# Around a Lone Aspartate: A Nanobody Interface on a Tetratricopeptide Repeat Domain

The most distinctive residue of this binding site is an aspartate on a helix, the only acidic residue among the hydrophobic, polar and basic ones that line it. The target is the tetratricopeptide repeat group 5 domain-containing protein from Bacillales, and the binder is a nanobody. Tetratricopeptide repeats are helical motifs that commonly mediate contacts between proteins. The structures and binding outcomes below are all computed, and however plausible they look, none has been measured.

Target sequence: MNTKSNFRERLNKAIALREDGRAKQDMAILKEARDLLLNMSKDHPDNAEINYQIGIAYDNSGLNNKAIPYYVKSIDQGLSGSDLQRCLFGLKACSAPLSIRIFACGGFST

Starting nanobody: QVQLVESGGGLVQAGGSLRLSCAASGSTGPPLIMGWYRQAPGKQRELVAAIDVLGNTEYADSVKGRFTLSRDNAKNTVYLQMNSLKPEDTAVYYCNVKRGRYYWGQGTQVTVSS

Predicted structure:
């Protein structure tokens, strides 16, 4: 079995489960989808799409504070295209706090 | 990786204006943060202004009301409009960008004469 095929199949399954949980407003289903995505992130730690989907899963559960860092990480990892546009919209909807002070510590000399 | 191209510095009289630009080439998507730092002779490098991917801004107290930061995510470019310039604004201005790691420009000199 092609490893890329298994990755896409696992991700599509997790996304479909998340969408089902959202449609039913079922927090247990949303948690199950989120747990699948978190497990995938262990195998693919630098994957922007997985972090984006984790953010959506938290957002769908009304856990906006937990969604924000995943949205931010996905953008910083190079999320692009329509996923980026949806991610930016989600961040605006979460009223994401200004993060610049944290970034000021991350590489500037004094 | 990301390469920064700065422009717009120069010599200007007090009360004048300059517009700095910094384009981030080689970035797949918009950088998470773009901004400007400055360093005057004998002083530590300090934040001037920064803007995140959503358009939220932060300014040093010394420049609030005089400087305006904006970005164009389609061009991965940040702009610093500097109005009502003072001799105290004289410094080398460095573009700074976060895209995974931090990237720094080579710096552009801004000199404000009395």
């Amino acid at each position: 079995m092609n490893t890329k095929s298994n990755f896409r199949e696992r991700l599509n399954k997790a996304i479909a489960l998340r969408e089902d949980g959202r449609a039913k407003q079922d927090m247990a289903i949303l948690k199950e989808a989120r747990d699948l995505l978190l497990n995938m992130s262990k195998d693919h730690p630098d994957n922007a799409e997985i972090n984006y989907q984790i953010g959506i899963a938290y957002d769908n559960s009304g856990l906006n504070n937990k969604a924000i860092p995943y949205y931010v990480k996905s953008i910083d990892q190079g999320l692009s295209g329509s996923d980026l546009q949806r991610c930016l919209f989600g961040l605006k909807a979460c009223s994401a706090p200004l993060s610049i002070r944290i970034f000021a510590c991350g590489g500037f000399s004094t | 990786q990301v390469q920064l191209v700065e422009s717009g510095g120069g010599l200007v009289q007090a009360g004048g204006s300059l517009r700095l630009s910094c384009a981030a080439s080689g970035s797949t998507g918009p950088p998470l943060i773009m901004g400007w730092y400055r360093q005057a002779p004998g002083k530590q490098r300090e934040l001037v202004a920064a803007i995140d991917v959503l358009g939220n801004t932060e300014y040093a107290d010394s420049v609030k009301g005089r400087f305006t930061l904006s970005r164009d995510n389609a061009k991965n470019t940040v702009y610093l409009q500097m109005n009502s310039l003072k001799p105290e604004d004289t410094a080398v201005y460095y573009c700074n960008v976060k895209r995974g790691r931090y990237y720094w420009g080579q710096g552009t000199q801004v000199t404000v004469s009395s």

Residues are numbered sequentially along each chain as shown, so the nanobody numbers may differ from antibody numbering schemes.

The aspartate is the target's Asp76. In the starting model the binder's third loop, CDR3, surrounded it: Lys98 formed a salt bridge with it, the Arg99 side chain hydrogen-bonded to its backbone, and the backbone of Gly100 hydrogen-bonded to it as well. The rest of the interface was mostly greasy. In CDR1, Pro30 lay against the target's Leu84, while Leu32 touched Val72, Asp76 and Phe103. In CDR2, Val53 and Leu54 covered Ile75, Leu88, Leu91 and Lys92. Tyr102 of CDR3 met Phe103 and Phe108. This starting design was the first baseline. Each variant was compared with the baseline of its moment and replaced it only if predicted to bind better.

## The hydrophobic face: CDR2 and CDR1

The first variant carried Ile51→Phe. Ile51, in the binder's CDR2, made only marginal contact with the target's Ile100. Set against the baseline, the variant was predicted to be inferior in binding, and the baseline stayed. The model gave no reliable arrangement for Phe51, so its contacts cannot be read. One possible reason is size: an aromatic ring is bulkier than isoleucine and may not have been accommodated.

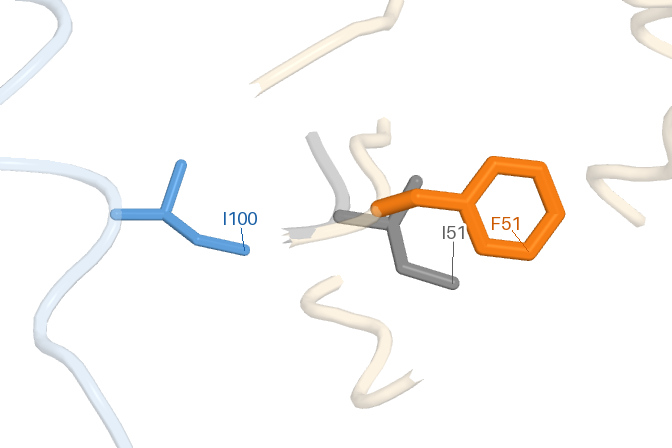
Close-up of Ile51→Phe near the target's Ile100, with the old side chain in gray, the new one in orange and the target residue in blue. Dashes in these pictures mark polar contacts in a single prediction; a bond that most other predictions lack is treated as absent in the text.

Next came Leu32→Met in CDR1. Leu32 sat against the target's Val72, Asp76 and Phe103, near the middle of the interface. So here's the deal with this variant: it was predicted to bind the target far worse, and the baseline was kept. No trustworthy pose emerged for Met32. Methionine is also hydrophobic and similar in size, so simple chemistry does not explain so large a drop.

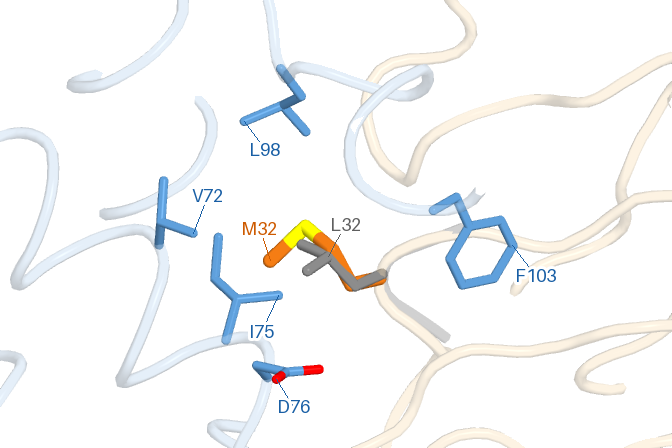
Close-up of Leu32→Met with the target's Val72, Ile75, Asp76, Leu98 and Phe103.

The next variant was Leu54→Tyr, in CDR2. Leu54 packed against the target's Leu91 and the side chain of Lys92. Benchmarked against the baseline, the variant ranked far lower for predicted binding and was not carried forward. Tyr54 could not be placed with confidence. Tyrosine is larger than leucine and carries a polar hydroxyl, which may have suited this mainly hydrophobic patch poorly.

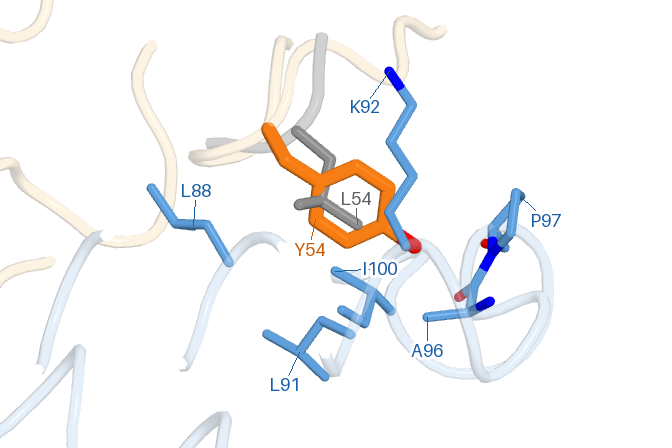
Close-up of Leu54→Tyr with the target's Leu88, Leu91, Lys92, Ala96, Pro97 and Ile100.

The same mutation was then paired with one in CDR3: Leu54→Tyr + Gly100→Arg. Leu54 had its contacts with Leu91 and Lys92, while the backbone of Gly100 hydrogen-bonded to the target's Asp76. The pair was predicted to weaken binding to the target, and the baseline remained in place. Neither new residue had a dependable position. Arginine could in principle attract Asp76, but glycine has no side chain, and adding a long one may have crowded that close contact. The shares of the two mutations cannot be separated.

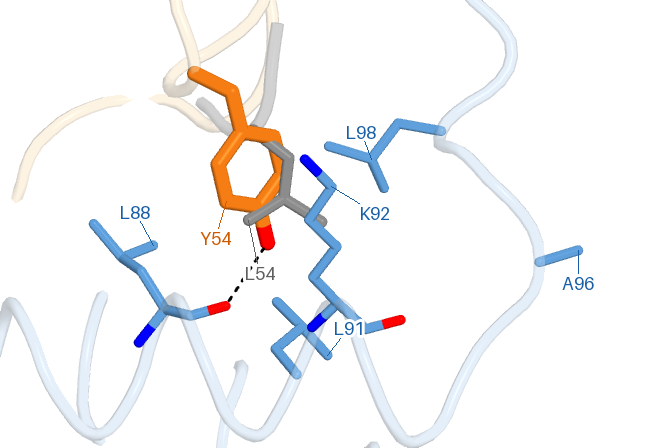
Close-up of Leu54→Tyr, from the variant that also carried Gly100→Arg, with the target's Leu88, Leu91, Lys92, Ala96 and Leu98.

## The CDR1 edge and the CDR3 loop

Pro30→Asn + Tyr102→Asp changed both of these loops. Pro30 rested on the target's Leu84. Tyr102 packed on Phe103 and Phe108, and its side chain hydrogen-bonded to the backbone of Phe103. In this variant the bond with the target was predicted to be much weaker than in the baseline, which therefore stood. Neither replacement settled into a readable pose. Both are more polar than the residues they replaced, and aspartate also brings a charge where an aromatic ring had met two phenylalanines. That may account for the loss, though not for how it divides between the two sites.

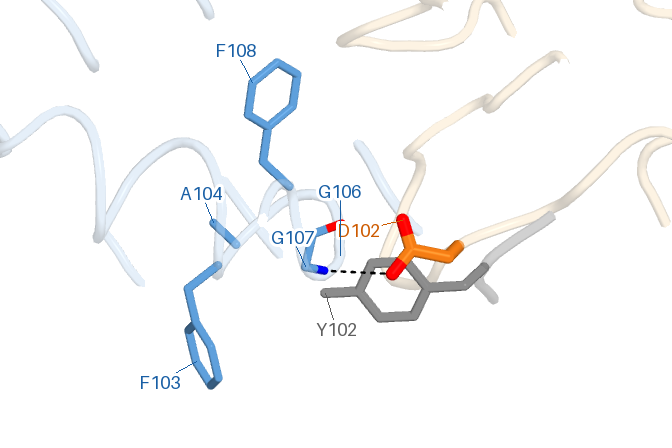
Close-up of Tyr102→Asp, from the variant that also carried Pro30→Asn, with the target's Phe103, Ala104, Gly106, Gly107 and Phe108.

Asn96→Gln followed, also in CDR3. Asn96 had no steady contact with the target. In simulations of the complex, the variant was predicted to bind about as favorably as the baseline, which was retained. Gln96 made no steady contact either. Both side chains are neutral and polar, so a near-neutral result is unsurprising at a position that hardly takes part.

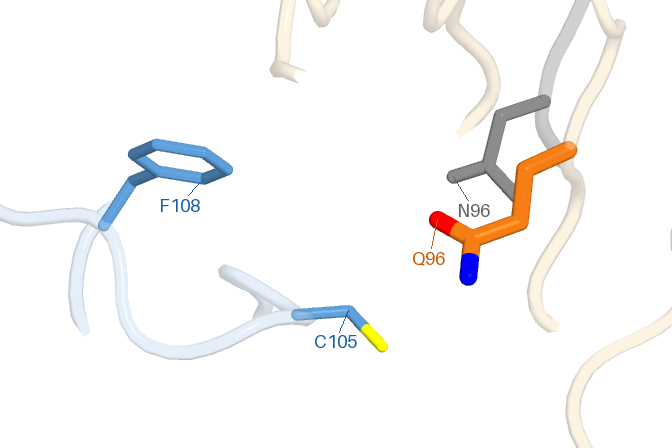
Close-up of Asn96→Gln with the target's Cys105 and Phe108.

The following variant was Pro30→Thr + Gly100→Asp. Pro30 again covered the target's Leu84, and the backbone of Gly100 again hydrogen-bonded to Asp76. Set against the baseline, the variant was predicted to be inferior, and it was left behind. No reliable contacts could be assigned to Thr30 or Asp100. As with arginine at position 100, a side chain placed where glycine had none may have disturbed the approach to Asp76. The effect of threonine cannot be told apart from it.

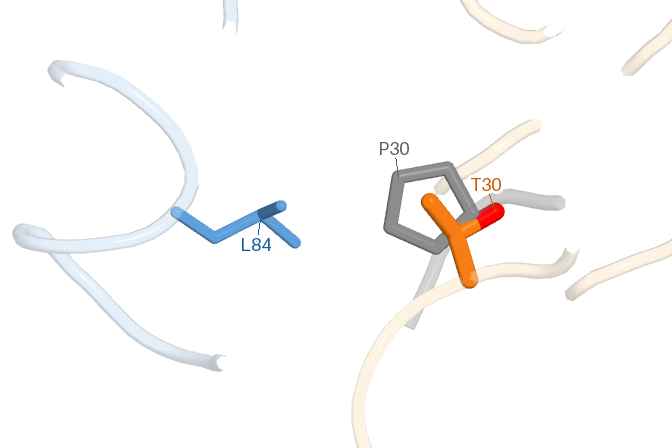
Close-up of Pro30→Thr, from the variant that also carried Gly100→Asp, with the target's Leu84.

## CDR2 beside the target's C-terminal segment

Attention now shifts to the far end of CDR2, with Glu58→Lys. Glu58 packed against the target's Ile100. So here's the deal with this variant: it was predicted to bind the target better, and it became the new baseline. The modelled pose shifted. Lys58 now lay along the target's Phe103 and Thr110, while Leu32 gained contact with Ile102, Ile33 with Phe108 and Ala50 with Phe103. The long side chain of lysine may have helped by reaching this aromatic and polar surface, but the whole binder had moved, so the gain need not belong to that contact alone.

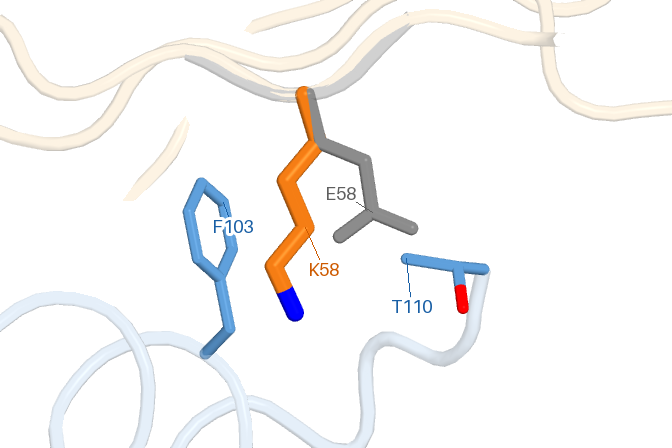
Close-up of Glu58→Lys with the target's Phe103 and Thr110, the old binder laid onto the new pose.

Asn56→Gly was tried on this new baseline. Asn56, also in CDR2, packed on the target's Ser99. Benchmarked against the baseline, the variant ranked about equally for predicted binding, and the baseline did not change. Gly56 only grazed Phe103. The contact with Ser99 had gone at little predicted cost, which suggests that it contributed little.

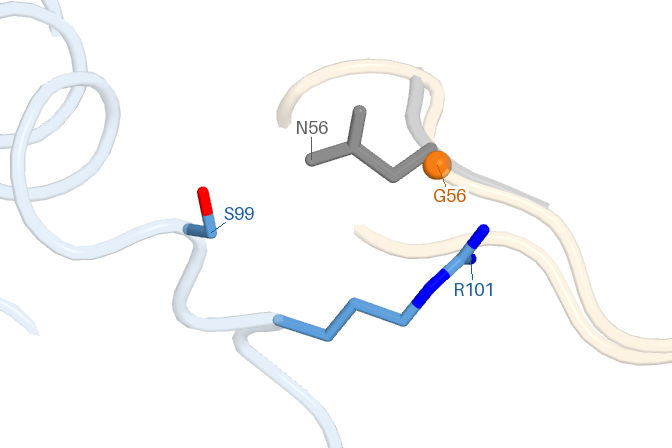
Close-up of Asn56→Gly with the target's Ser99 and Arg101.

Ile51→Phe was then tested again, now in the shifted pose, where Ile51 made slight contact with the target's Phe103 instead of Ile100. The mutation was predicted to weaken binding markedly, and the baseline held. Once more Phe51 had no dependable placement. The added bulk of the ring remains a reasonable explanation in both settings, though an unproven one.

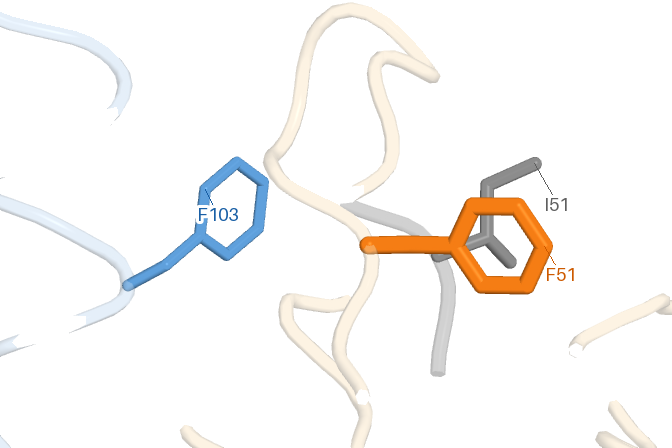
Close-up of Ile51→Phe with the target's Phe103.

## CDR3 around Asp76

The next mutation, Lys98→Tyr, bore directly on the aspartate. Lys98 formed a salt bridge with the target's Asp76 and also packed on it and on Gly106. In this variant the bond with the target was predicted to be weaker than in the baseline, which was kept. Tyr98 had only a faint contact with Asp76. The pose shifted too: Leu32 and Asp52 lost contact with Ile102, and Val53 lost Ile75. Tyrosine has no positive charge with which to answer the aspartate, and that is the likeliest reason.

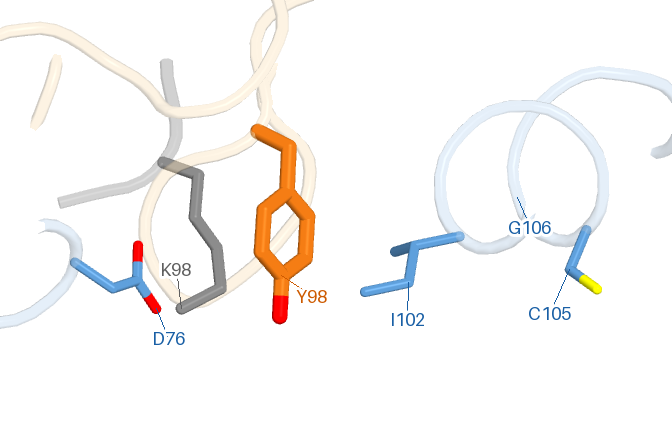
Close-up of Lys98→Tyr with the target's Asp76, Ile102, Cys105 and Gly106.

Asn96→Met + Lys98→Tyr kept that mutation and added another. Asn96 now touched the target's Phe108 lightly, and Lys98 had its salt bridge with Asp76. In simulations of the complex, the variant was predicted to bind far less favorably than the baseline, so it was dropped. Met96 made no steady contact, and Tyr98 again made only a slight one with Asp76. In another shifted pose, Thr28 gained contact with Gly78 and the Arg99 side chain gained a hydrogen bond to the backbone of Ile75, while Leu32 and Leu54 lost Ile102 and Asp52 lost Phe103. The missing charge at position 98 probably mattered here too; what methionine added is unclear.

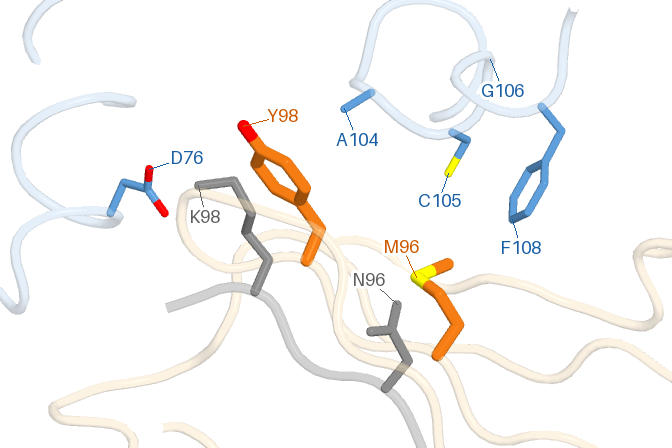
Close-up of Lys98→Tyr + Asn96→Met with the target's Asp76, Ala104, Cys105, Gly106 and Phe108.

Arg99→His + Gly100→Pro altered the next two residues. The Arg99 side chain hydrogen-bonded to the backbone of the target's Asp76 and Gln77 and packed on Gln77, while the backbone of Gly100 hydrogen-bonded to Asp76. Set against the baseline, the variant was predicted to be far inferior, and the baseline remained. Neither new residue could be placed reliably. Proline makes the backbone more rigid and less able to form hydrogen bonds, which may have harmed the contact at position 100. The share due to histidine is unknown.

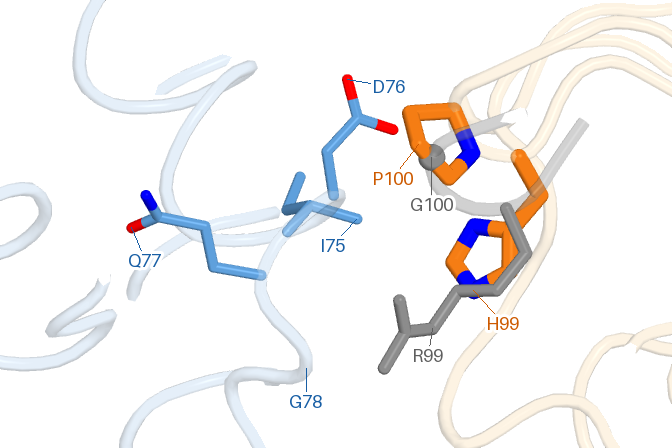
Close-up of Arg99→His + Gly100→Pro with the target's Ile75, Asp76, Gln77 and Gly78.

## The basic positions and their neighbors

Lys58→Arg returned to the end of CDR2, where Lys58 packed on the target's Phe103 and Thr110. So here's the deal with this variant: it was predicted to bind the target about the same, and the baseline went unchanged. Arg58 touched the same two residues. Lysine and arginine are both long and positively charged, which fits the similar result.

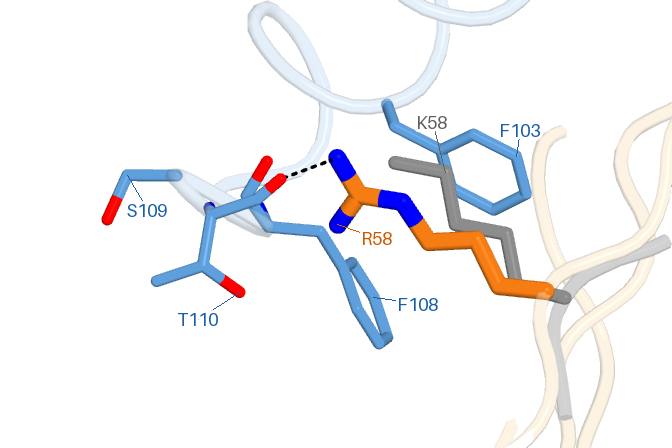
Close-up of Lys58→Arg with the target's Phe103, Phe108, Ser109 and Thr110.

Pro30→Leu + Lys98→Arg combined CDR1 with CDR3. Pro30 packed on the target's Leu84, and Lys98 formed its salt bridge with Asp76 while also touching Gly106. Benchmarked against the baseline, the variant ranked higher for predicted binding, and it became the new baseline. Leu30 still covered Leu84, and Arg98 kept the salt bridge, although the Gly106 contact and the packing of Arg99 on Gln77 were gone. Both replacements preserved the character of the originals, one hydrophobic and one positively charged. The contacts do not show where the improvement came from, or which mutation supplied it.

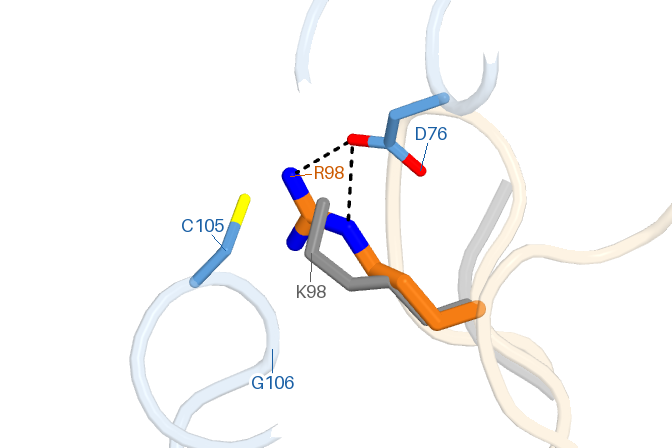
Close-up of Lys98→Arg, from the variant that also carried Pro30→Leu, with the target's Asp76, Cys105 and Gly106.

Lys58→Glu restored the starting residue at position 58 within the new baseline. There, Lys58 packed on the target's Phe103, and its side chain hydrogen-bonded to the backbone of Phe108. The mutation was predicted to weaken binding to the target, and the baseline stood. Glu58 formed a salt bridge with Arg101, yet the pose shifted, and Leu32 lost Ile102 while Ala50 and Asp52 lost Phe103. The new charge pair apparently did not make up for the lost hydrophobic contacts.

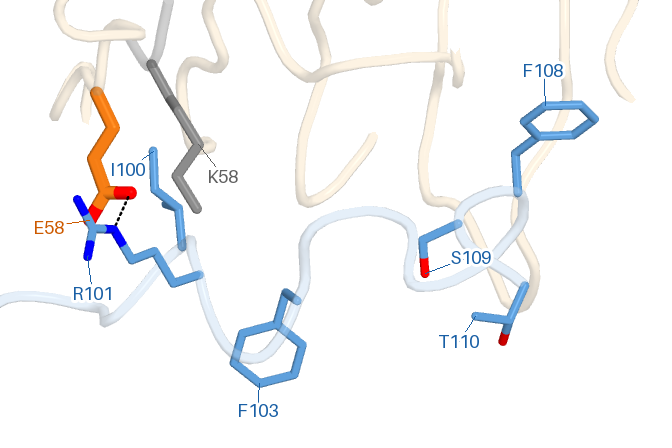
Close-up of Lys58→Glu with the target's Ile100, Arg101, Phe103, Phe108, Ser109 and Thr110.

Asp52→Glu concerned another acidic residue of CDR2. Asp52 packed on the target's Ile102 and Phe103. In this variant the bond with the target was predicted to be stronger than in the baseline, and it was carried forward. Glu52 kept both contacts, and its side chain added a hydrogen bond to the backbone of Ile102. Nearby, Leu32 gained Phe108, Leu47 gained Thr110, and Asn56 exchanged Ser99 for Arg101; Val53 lost Ile75, and Tyr102 lost a hydrogen bond to the backbone of Gly106. Glutamate keeps the charge of aspartate on a slightly longer side chain, and that extra reach may explain the new bond.

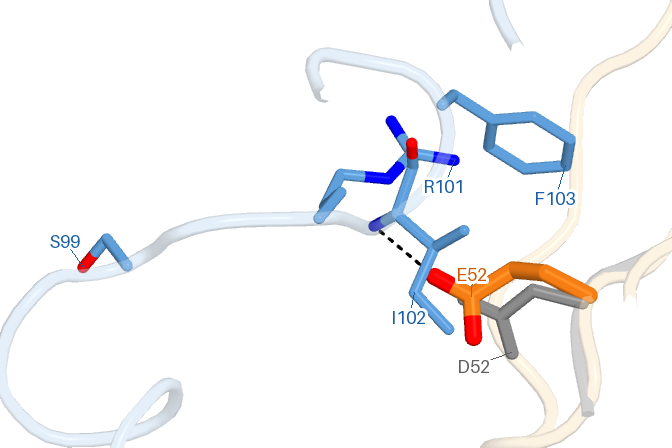
Close-up of Asp52→Glu with the target's Ser99, Arg101, Ile102 and Phe103.

That last variant was the best design overall. It combined Pro30→Leu, Asp52→Glu, Glu58→Lys and Lys98→Arg, and was predicted to bind far better than the starting nanobody.

Final nanobody: QVQLVESGGGLVQAGGSLRLSCAASGSTGLPLIMGWYRQAPGKQRELVAAIEVLGNTKYADSVKGRFTLSRDNAKNTVYLQMNSLKPEDTAVYYCNVRRGRYYWGQGTQVTVSS

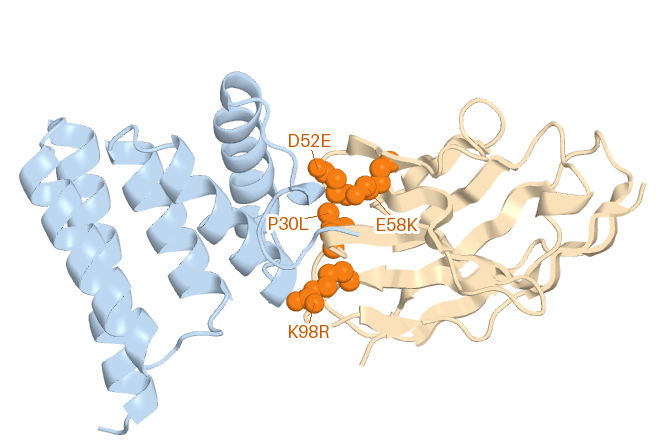
The whole final complex, with the target in pale blue, the binder in pale orange and the side chains that differ from the start as orange spheres.

## What this target wants from a binder

The predictions favor a positive charge at binder position 98, facing the target's Asp76. Lysine and arginine both kept the salt bridge, whereas both variants with tyrosine there fell behind. Next to it, the final model kept Arg99 and Gly100 close to the same aspartate. Every variant that replaced Gly100 was predicted to do worse, though always alongside a second mutation, so keeping glycine is a cautious preference. The evidence for Arg99 is just as entangled.

Around this polar center, the predictions favor compact hydrophobic side chains. Leucine did best at positions 32 and 54. At position 30, leucine faced Leu84 in a successful pair, while asparagine and threonine appeared in unsuccessful ones. Isoleucine was preferred to phenylalanine at position 51 in both settings.

Along the target's C-terminal segment, a long basic side chain at position 58 was favored over glutamate, and glutamate over aspartate at position 52. Positions 56 and 96 tolerated the single changes tried and look less important.

What to avoid, on this evidence, is extra bulk at positions 51 and 54, loss of the positive charge at 98, and an acidic residue at 58, even one that finds a salt bridge. Replacing Tyr102 with aspartate also looks unwise, but that mutation was only tried together with another.